The target was a bacterial FMN reductase.

Target sequence: MPYSFQVLGIAGSLRSGSYNRSLIKAAAELAPAGMQVVTFDRLGEIPLYNEDLEAKGDPRPVAALKTSIKEADALLIATPEYNYGMPGPLKNAIDWASRPAASTPLKGKVALIVGASPGPGGTVRAQLALRQSFVFTQTWALPGPEYALARCEDKFDANGRLTDDLSRKLLAGRLHALMDFAGRLAGHAAVV

Starting minibinder sequence: SNIAAAFDEEELKKIRKKLDKIFDRLGGGDFGSASDMTDNKAVFLYEHFWAVSQRTGKEYDELDKDDYDEVRDKFLYYLPFYDNN

Every structure and outcome here came from a prediction model, and none was tested by experiment.

The first mutant changed the binder's isoleucine 3 to methionine, phenylalanine 7 to isoleucine, lysine 74 to glutamate and phenylalanine 81 to valine. In the opening loop, Ile3 had rested on the target's Gly173 and Ala177, and Phe7 on its Lys169 and Leu170. In helix 3, Lys74 had grazed the target's Glu146, while Phe81 had no lasting contact. The mutant was a far poorer predicted binder than the starting design, and the model could not place it confidently. Setting a glutamate near Glu146 may have hurt, but no single change could be blamed.

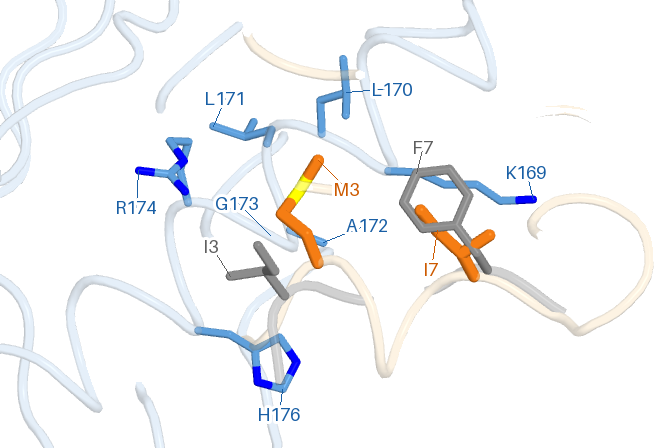
Isoleucine 3 to methionine and phenylalanine 7 to isoleucine, overlaid on the earlier pose near target Lys169, Leu170 and Gly173, with old side chains gray, new ones orange and target residues blue. The close-ups each come from a single predicted structure, whose polar contacts are dashed; the discussion ignores those that don't recur across predictions.

The next change was phenylalanine 44 to leucine, in helix 2, where the ring had lain against Pro145 in a target loop. By the model, this mutant was much more likely to bind, and it became the incumbent. Leu44 kept the proline contact, while the binder's Ser1, Glu47 and Phe81 gained packing against the target's Ala177, Arg174 and Leu142, respectively. The smaller hydrophobic side chain probably let the surrounding surfaces settle closer together.

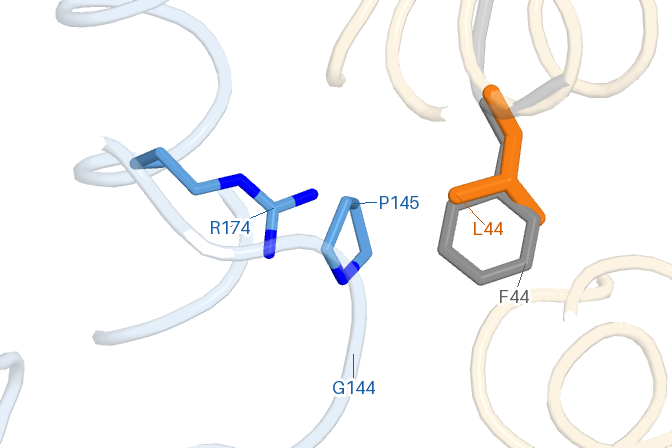
Phenylalanine 44 to leucine, beside target Gly144, Pro145 and Arg174.

Asparagine 2 to tyrosine was then paired with glutamate 47 to valine. Asn2 had only brushed the target's His176, whereas Glu47, in helix 2, had lain against Pro145, Leu170 and Arg174 and formed a salt bridge with that arginine. Predicted binding fell far below the incumbent's, and no reliable pose emerged. Valine's inability to pair with Arg174 was a plausible cause, though the tyrosine could have contributed.

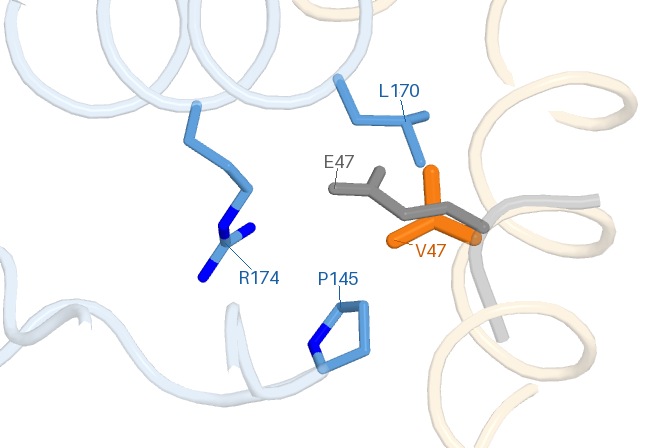
Glutamate 47 to valine, with target Pro145, Leu170 and Arg174.

Another mutant combined asparagine 2 to glycine, glutamate 11 to aspartate, aspartate 36 to glutamate and leucine 44 to phenylalanine. Glu11, in helix 1, had formed a salt bridge with the target's Lys169, close to the like-charged Asp165. Asn2 had skimmed His176, Leu44 had met Pro145, and Asp36 had no stable partner. The model rated this mutant much less likely to bind. Asp11 kept the bridge and the Gly2 backbone hydrogen-bonded to His176, but the binder's Ser1 lost its packing on Ala177 and Asp180. Restoring Phe44 presumably gave back some of the earlier gain.

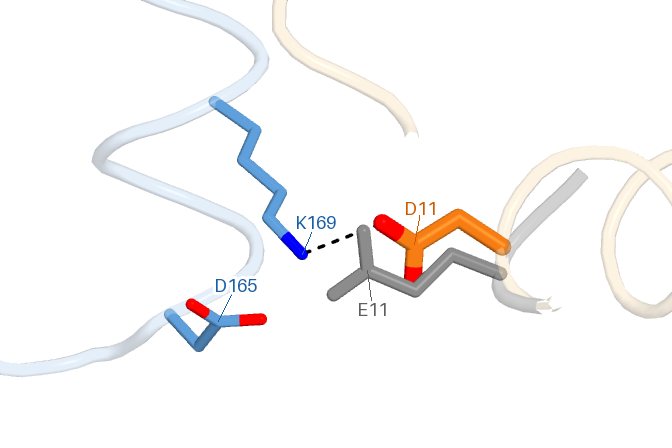
Glutamate 11 to aspartate, near target Asp165 and Lys169.

Asparagine 2 to glycine was also tried with lysine 74 to methionine. In the incumbent, Asn2 had lain at the edge of the target's His176, and Lys74 had made no persistent contact. The result was a much poorer predicted binder. Neither new residue gained a partner, and the binder's opening loop loosened, with Ser1 losing packing on Ala177 and Asp180, and Phe7 on Leu166. The contacts did not reveal which change was responsible.

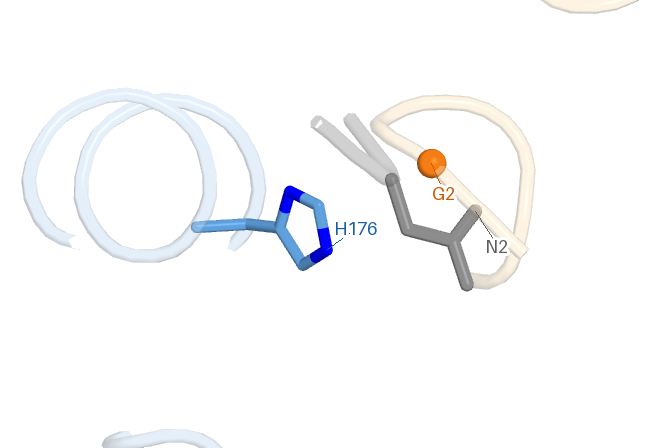
Asparagine 2 to glycine, next to target His176.

The following mutant carried asparagine 2 to glycine, isoleucine 3 to methionine, tyrosine 46 to leucine and histidine 48 to serine. Asn2 had grazed the target's His176 and Ile3 had covered Gly173, while in helix 2 Tyr46 had leaned on Leu166 and His48 on Pro145. This one was more likely to bind, by the model, and all four changes passed into the new incumbent. Met3 stayed on Gly173, and the other new residues touched the target only lightly. The binder's Ala6 gained a backbone hydrogen bond to Lys169, and its Trp50 reached Ser167. Smaller side chains on helix 2 may have eased the fit, although the credit belonged to the set.

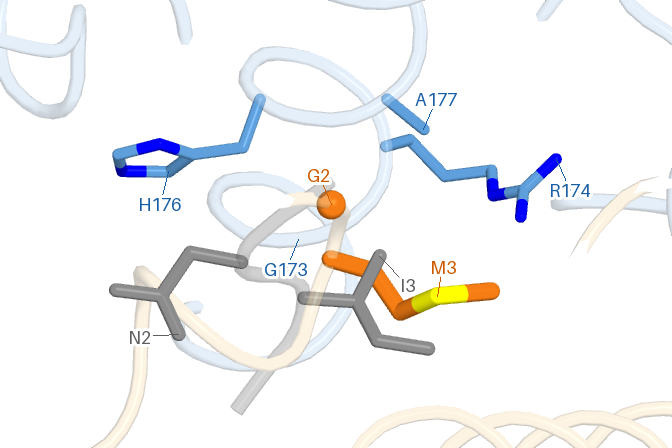
Isoleucine 3 to methionine and asparagine 2 to glycine, along target Gly173, His176 and Ala177.

Next came glutamate 11 to arginine, glutamate 47 to glycine, alanine 51 to glycine and phenylalanine 81 to tryptophan. The glutamates had bridged to the target's Lys169 and Arg174, respectively, Ala51 had sat against Glu146, and Phe81 had lain on Pro143 with a backbone hydrogen bond to Arg184. The predicted chance of binding dropped sharply. Arg11 paired with Asp165 but stood beside the positive Lys169, Trp81 added the target's Phe181, and the glycines made little or no contact. The gains apparently could not offset losing the original salt bridges, and the flexible glycines may also have weakened helix 2.

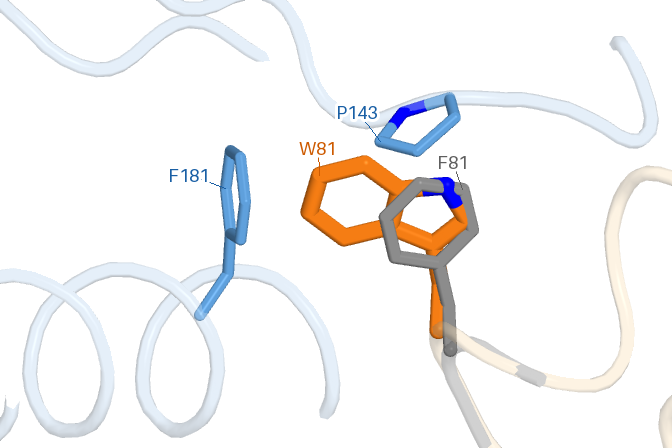
Phenylalanine 81 to tryptophan, with target Pro143 and Phe181.

Methionine 3 to leucine, phenylalanine 7 to tryptophan, arginine 55 to glutamate and lysine 74 to leucine were made together. Met3 had covered the target's Gly173, Phe7 had rested on Lys169, and Arg55 had brushed Pro120 and Arg151. Lys74 by now lay against Pro145 and formed a salt bridge with Glu146. The mutant was a poorer predicted binder than the incumbent. Trp7 added Leu166, but Leu3 and Leu74 made only glancing contacts and Glu55 none that lasted. Losing the bridge to Glu146 was one likely cost.

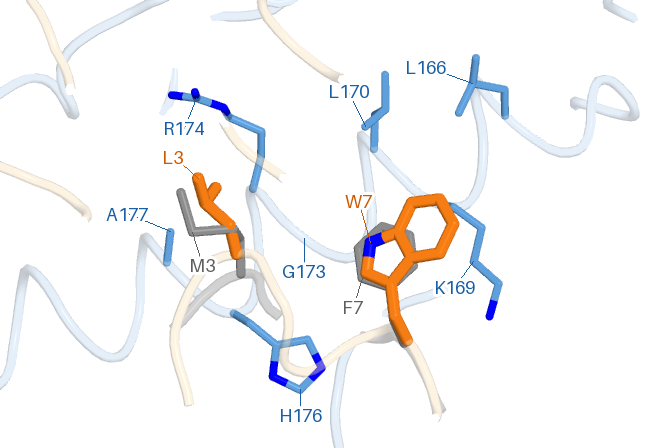
Methionine 3 to leucine and phenylalanine 7 to tryptophan, facing target Leu166, Lys169 and Gly173.

Alanine 42 to leucine altered a helix 2 position that had no regular contact with the target. The model judged the mutant far less likely to bind. Leu42 found no partner either, yet the binder's Leu44 and Glu47 came off the target's Pro145, and Ala51 came off Glu146, even as Met3 and Leu46 gained contacts. The added bulk may have shifted helix 2 within the binder, disturbing the interface indirectly.

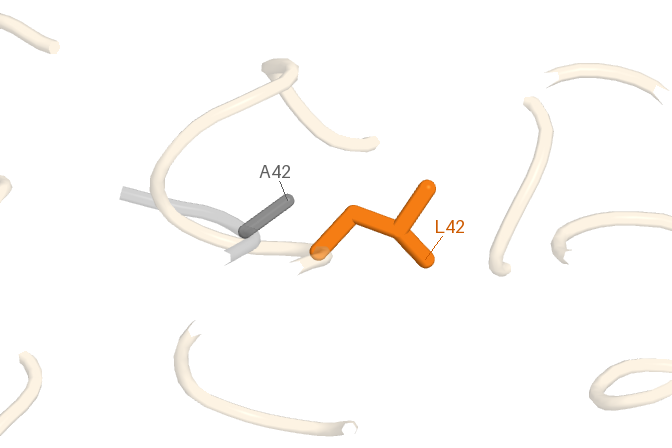
Alanine 42 to leucine, with no target residue close enough to draw.

Arginine 25 to lysine, in helix 1, also involved a residue without a lasting target contact. The mutant was about as likely to bind, by the model, and the incumbent stayed. Lys25 remained unengaged, though the binder's Phe81 picked up the target's Leu142. Exchanging one positive side chain for another here seemed to matter little.

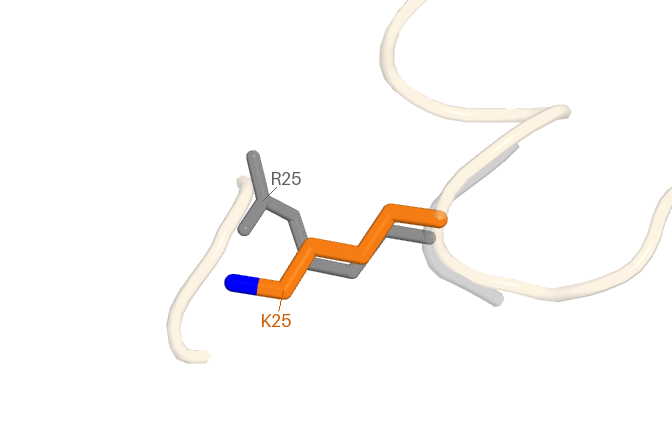
Arginine 25 to lysine, with no target residue in range.

Two loop changes followed, phenylalanine 31 to leucine and tyrosine 60 to phenylalanine. Phe31 had not engaged the target, and Tyr60 had just reached its Leu166. The pair gave a better predicted binder, and both were carried forward in the new incumbent. Leu31 likewise made no steady contact and Phe60 still only grazed Leu166, so the contacts left the improvement unexplained.

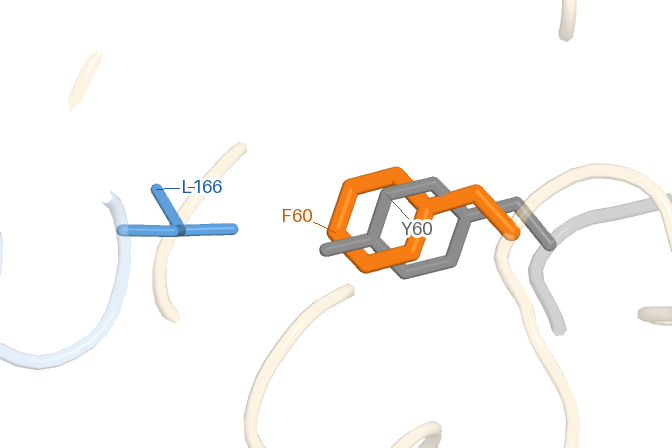
Tyrosine 60 to phenylalanine, near target Leu166.

Phenylalanine 7 to methionine was combined with alanine 51 to valine. Phe7 had lain along the target's Lys169, and Ala51 against Glu146. Binding became much less likely in the model, which found no convincing placement. A flat ring may suit the lysine's hydrocarbon stem better than a flexible chain does, or the branched valine may have crowded Glu146.

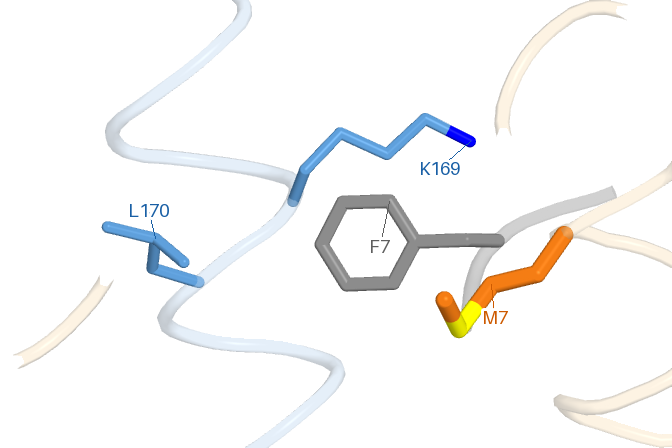
Phenylalanine 7 to methionine, superimposed on the earlier pose beside target Lys169 and Leu170.

A further mutant changed methionine 3 to serine, glutamate 11 to glutamine, glutamine 54 to tyrosine and tyrosine 82 to threonine. Met3 had covered the target's Gly173, and Glu11 had paired with Lys169. Gln54, in helix 2, had met a target strand, resting on Leu149 and hydrogen-bonding to the Ala150 backbone. Tyr82, in helix 3, had lain on Pro143 and hydrogen-bonded to its backbone and to Arg174. This was a far poorer predicted binder, with no dependable pose. Several polar anchors had been altered at once, so their separate importance could not be judged.

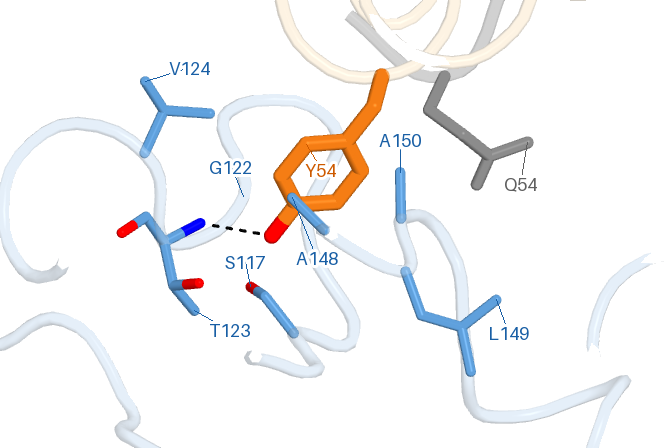
Glutamine 54 to tyrosine, near target Ala148, Leu149 and Ala150.

Methionine 3 to glutamine was tested alongside arginine 55 to aspartate. Met3 had sat on the target's Gly173, and Arg55, in helix 2, had skimmed Pro120. The model put the mutant's prospects of binding far below the incumbent's. Gln3 still covered Gly173, but Asp55 had no partner, and the binder's Ala51 and Lys74 lost their packing on Glu146 and Pro145, respectively. Both mutants with an acid at position 55 had lost the Ala51 contact, hinting that negative charge there was unwelcome, though both had also replaced Met3.

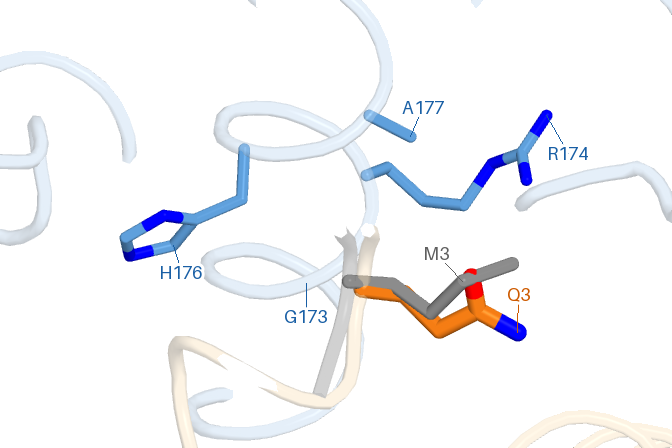
Methionine 3 to glutamine, beside target Gly173, Arg174 and Ala177.

Tryptophan 50 to methionine came with glycine 57 to tryptophan. From helix 2, Trp50 had filled a largely hydrophobic patch formed by the target's Tyr147, Leu149, Leu166, Ser167 and Leu170, while Gly57, in a loop, had grazed Arg151. The mutant proved much less likely to bind, by the model, and its position on the target was uncertain. Methionine probably could not cover the patch as the broad indole ring had, and a bulky residue at 57 may have strained the loop.

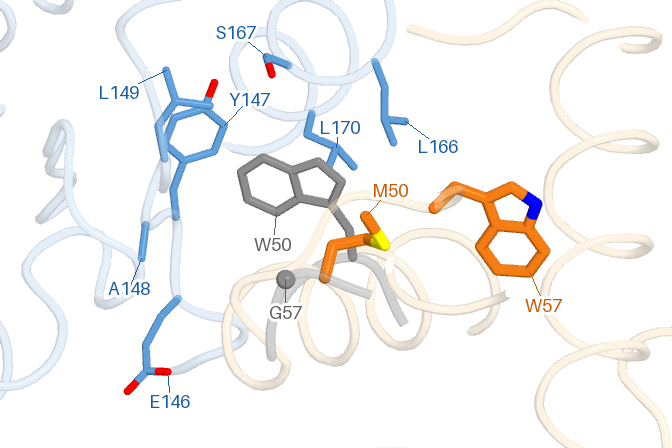
Tryptophan 50 to methionine and glycine 57 to tryptophan, with target Tyr147, Leu149, Leu166 and Leu170.

Leucine 44 to alanine was joined to glutamate 47 to arginine. Both old residues had pressed on the target's Pro145, and Glu47 had bridged to Arg174. A much poorer predicted binder resulted, and the model could not settle on a complex. Alanine offered less surface to the proline, and Arg47 would have faced another positive charge. Valine, glycine and arginine at 47 had all accompanied large setbacks, which suggested a need for the acid, though none was tried alone.

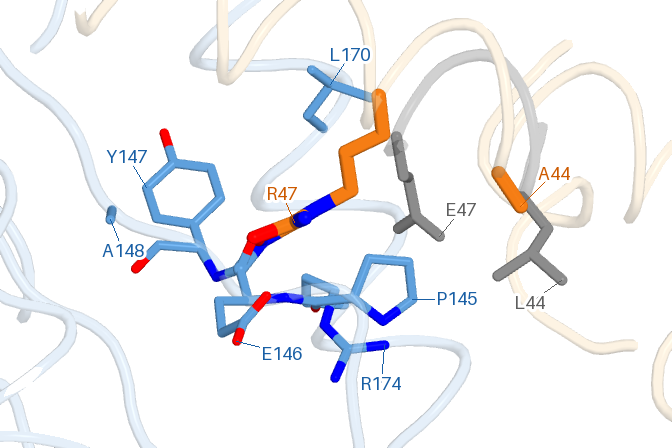
Glutamate 47 to arginine and leucine 44 to alanine, around target Pro145, Leu170 and Arg174.

Glutamate 11 to arginine was then made by itself, at the residue that had formed the salt bridge with the target's Lys169. By the model, the mutant was far less likely to bind, and no trustworthy pose remained. This single change sufficed for the loss, most likely because it turned attraction to Lys169 into repulsion.

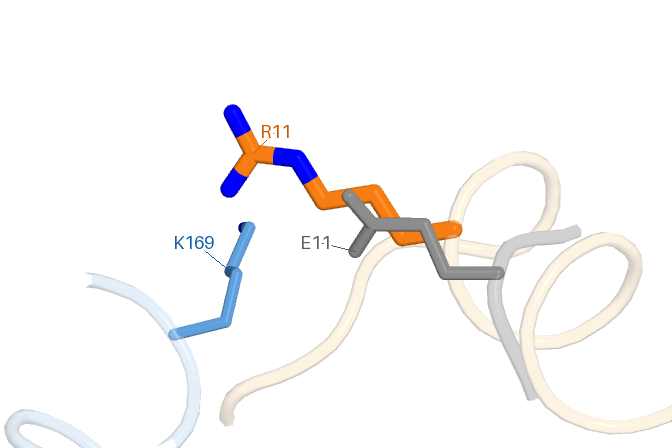
Glutamate 11 to arginine, laid over the earlier pose next to target Lys169.

Phenylalanine 7 to isoleucine and lysine 74 to glutamate returned as a pair. Phe7 had rested on the target's Lys169, and Lys74 had lain on Pro145 while bridging to Glu146. The mutant was a much poorer predicted binder and could not be placed with confidence. It had given up an aromatic ring and set like charges together, and either could have accounted for the result.

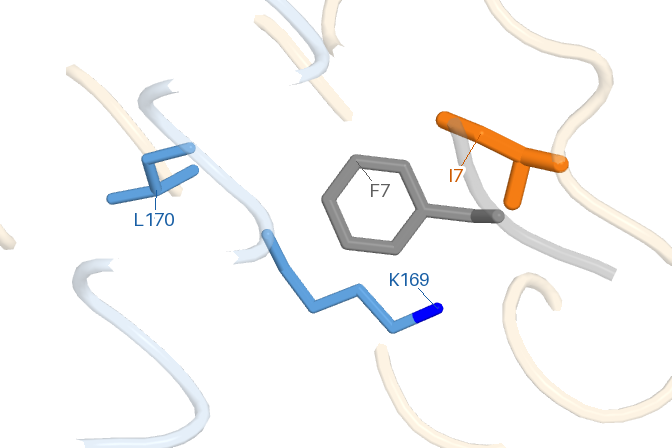
Phenylalanine 7 to isoleucine, shown on the earlier pose with target Lys169 and Leu170.

The best design overall was therefore the incumbent carrying Gly2, Met3, Leu31, Leu44, Leu46, Ser48 and Phe60. It was a far better predicted binder than the starting design, with a confidently modelled interface.

Final sequence: SGMAAAFDEEELKKIRKKLDKIFDRLGGGDLGSASDMTDNKAVLLLESFWAVSQRTGKEFDELDKDDYDEVRDKFLYYLPFYDNN

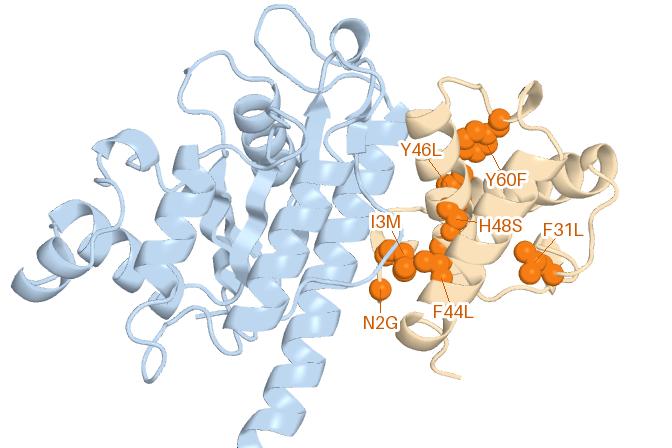
The whole final complex, with the target pale blue, the binder pale orange and side chains that differ from the start as orange spheres.

The predictions favored a binder that gripped both the target's helix from Leu166 to Asp180 and its loop from Pro143 to Tyr147. In between, binder position 50 supplied a large aromatic side chain to the hydrophobic patch, and Gln54 hydrogen-bonded to the neighbouring strand. Along the target helix, the favored design laid Met3 over Gly173 and an aromatic residue at 7 against Lys169. On the target loop, it placed leucine in preference to phenylalanine at 44 and a small alanine at 51, while the binder's Tyr78, Phe81 and Tyr82 covered Pro143, the tyrosines adding hydrogen bonds to the target backbone.

The model also favored complementary charges: acids at binder positions 11 and 47 for the target's Lys169 and Arg174, and lysine at 74 for its Glu146. The clearest things to avoid were arginine at 11 and the added bulk of leucine at 42, each a large predicted setback on its own. On the weaker evidence of combined changes, the predictions also argued against shrinking Trp50, removing the ring at 7, replacing Glu47 or Lys74, and putting an acid at 55.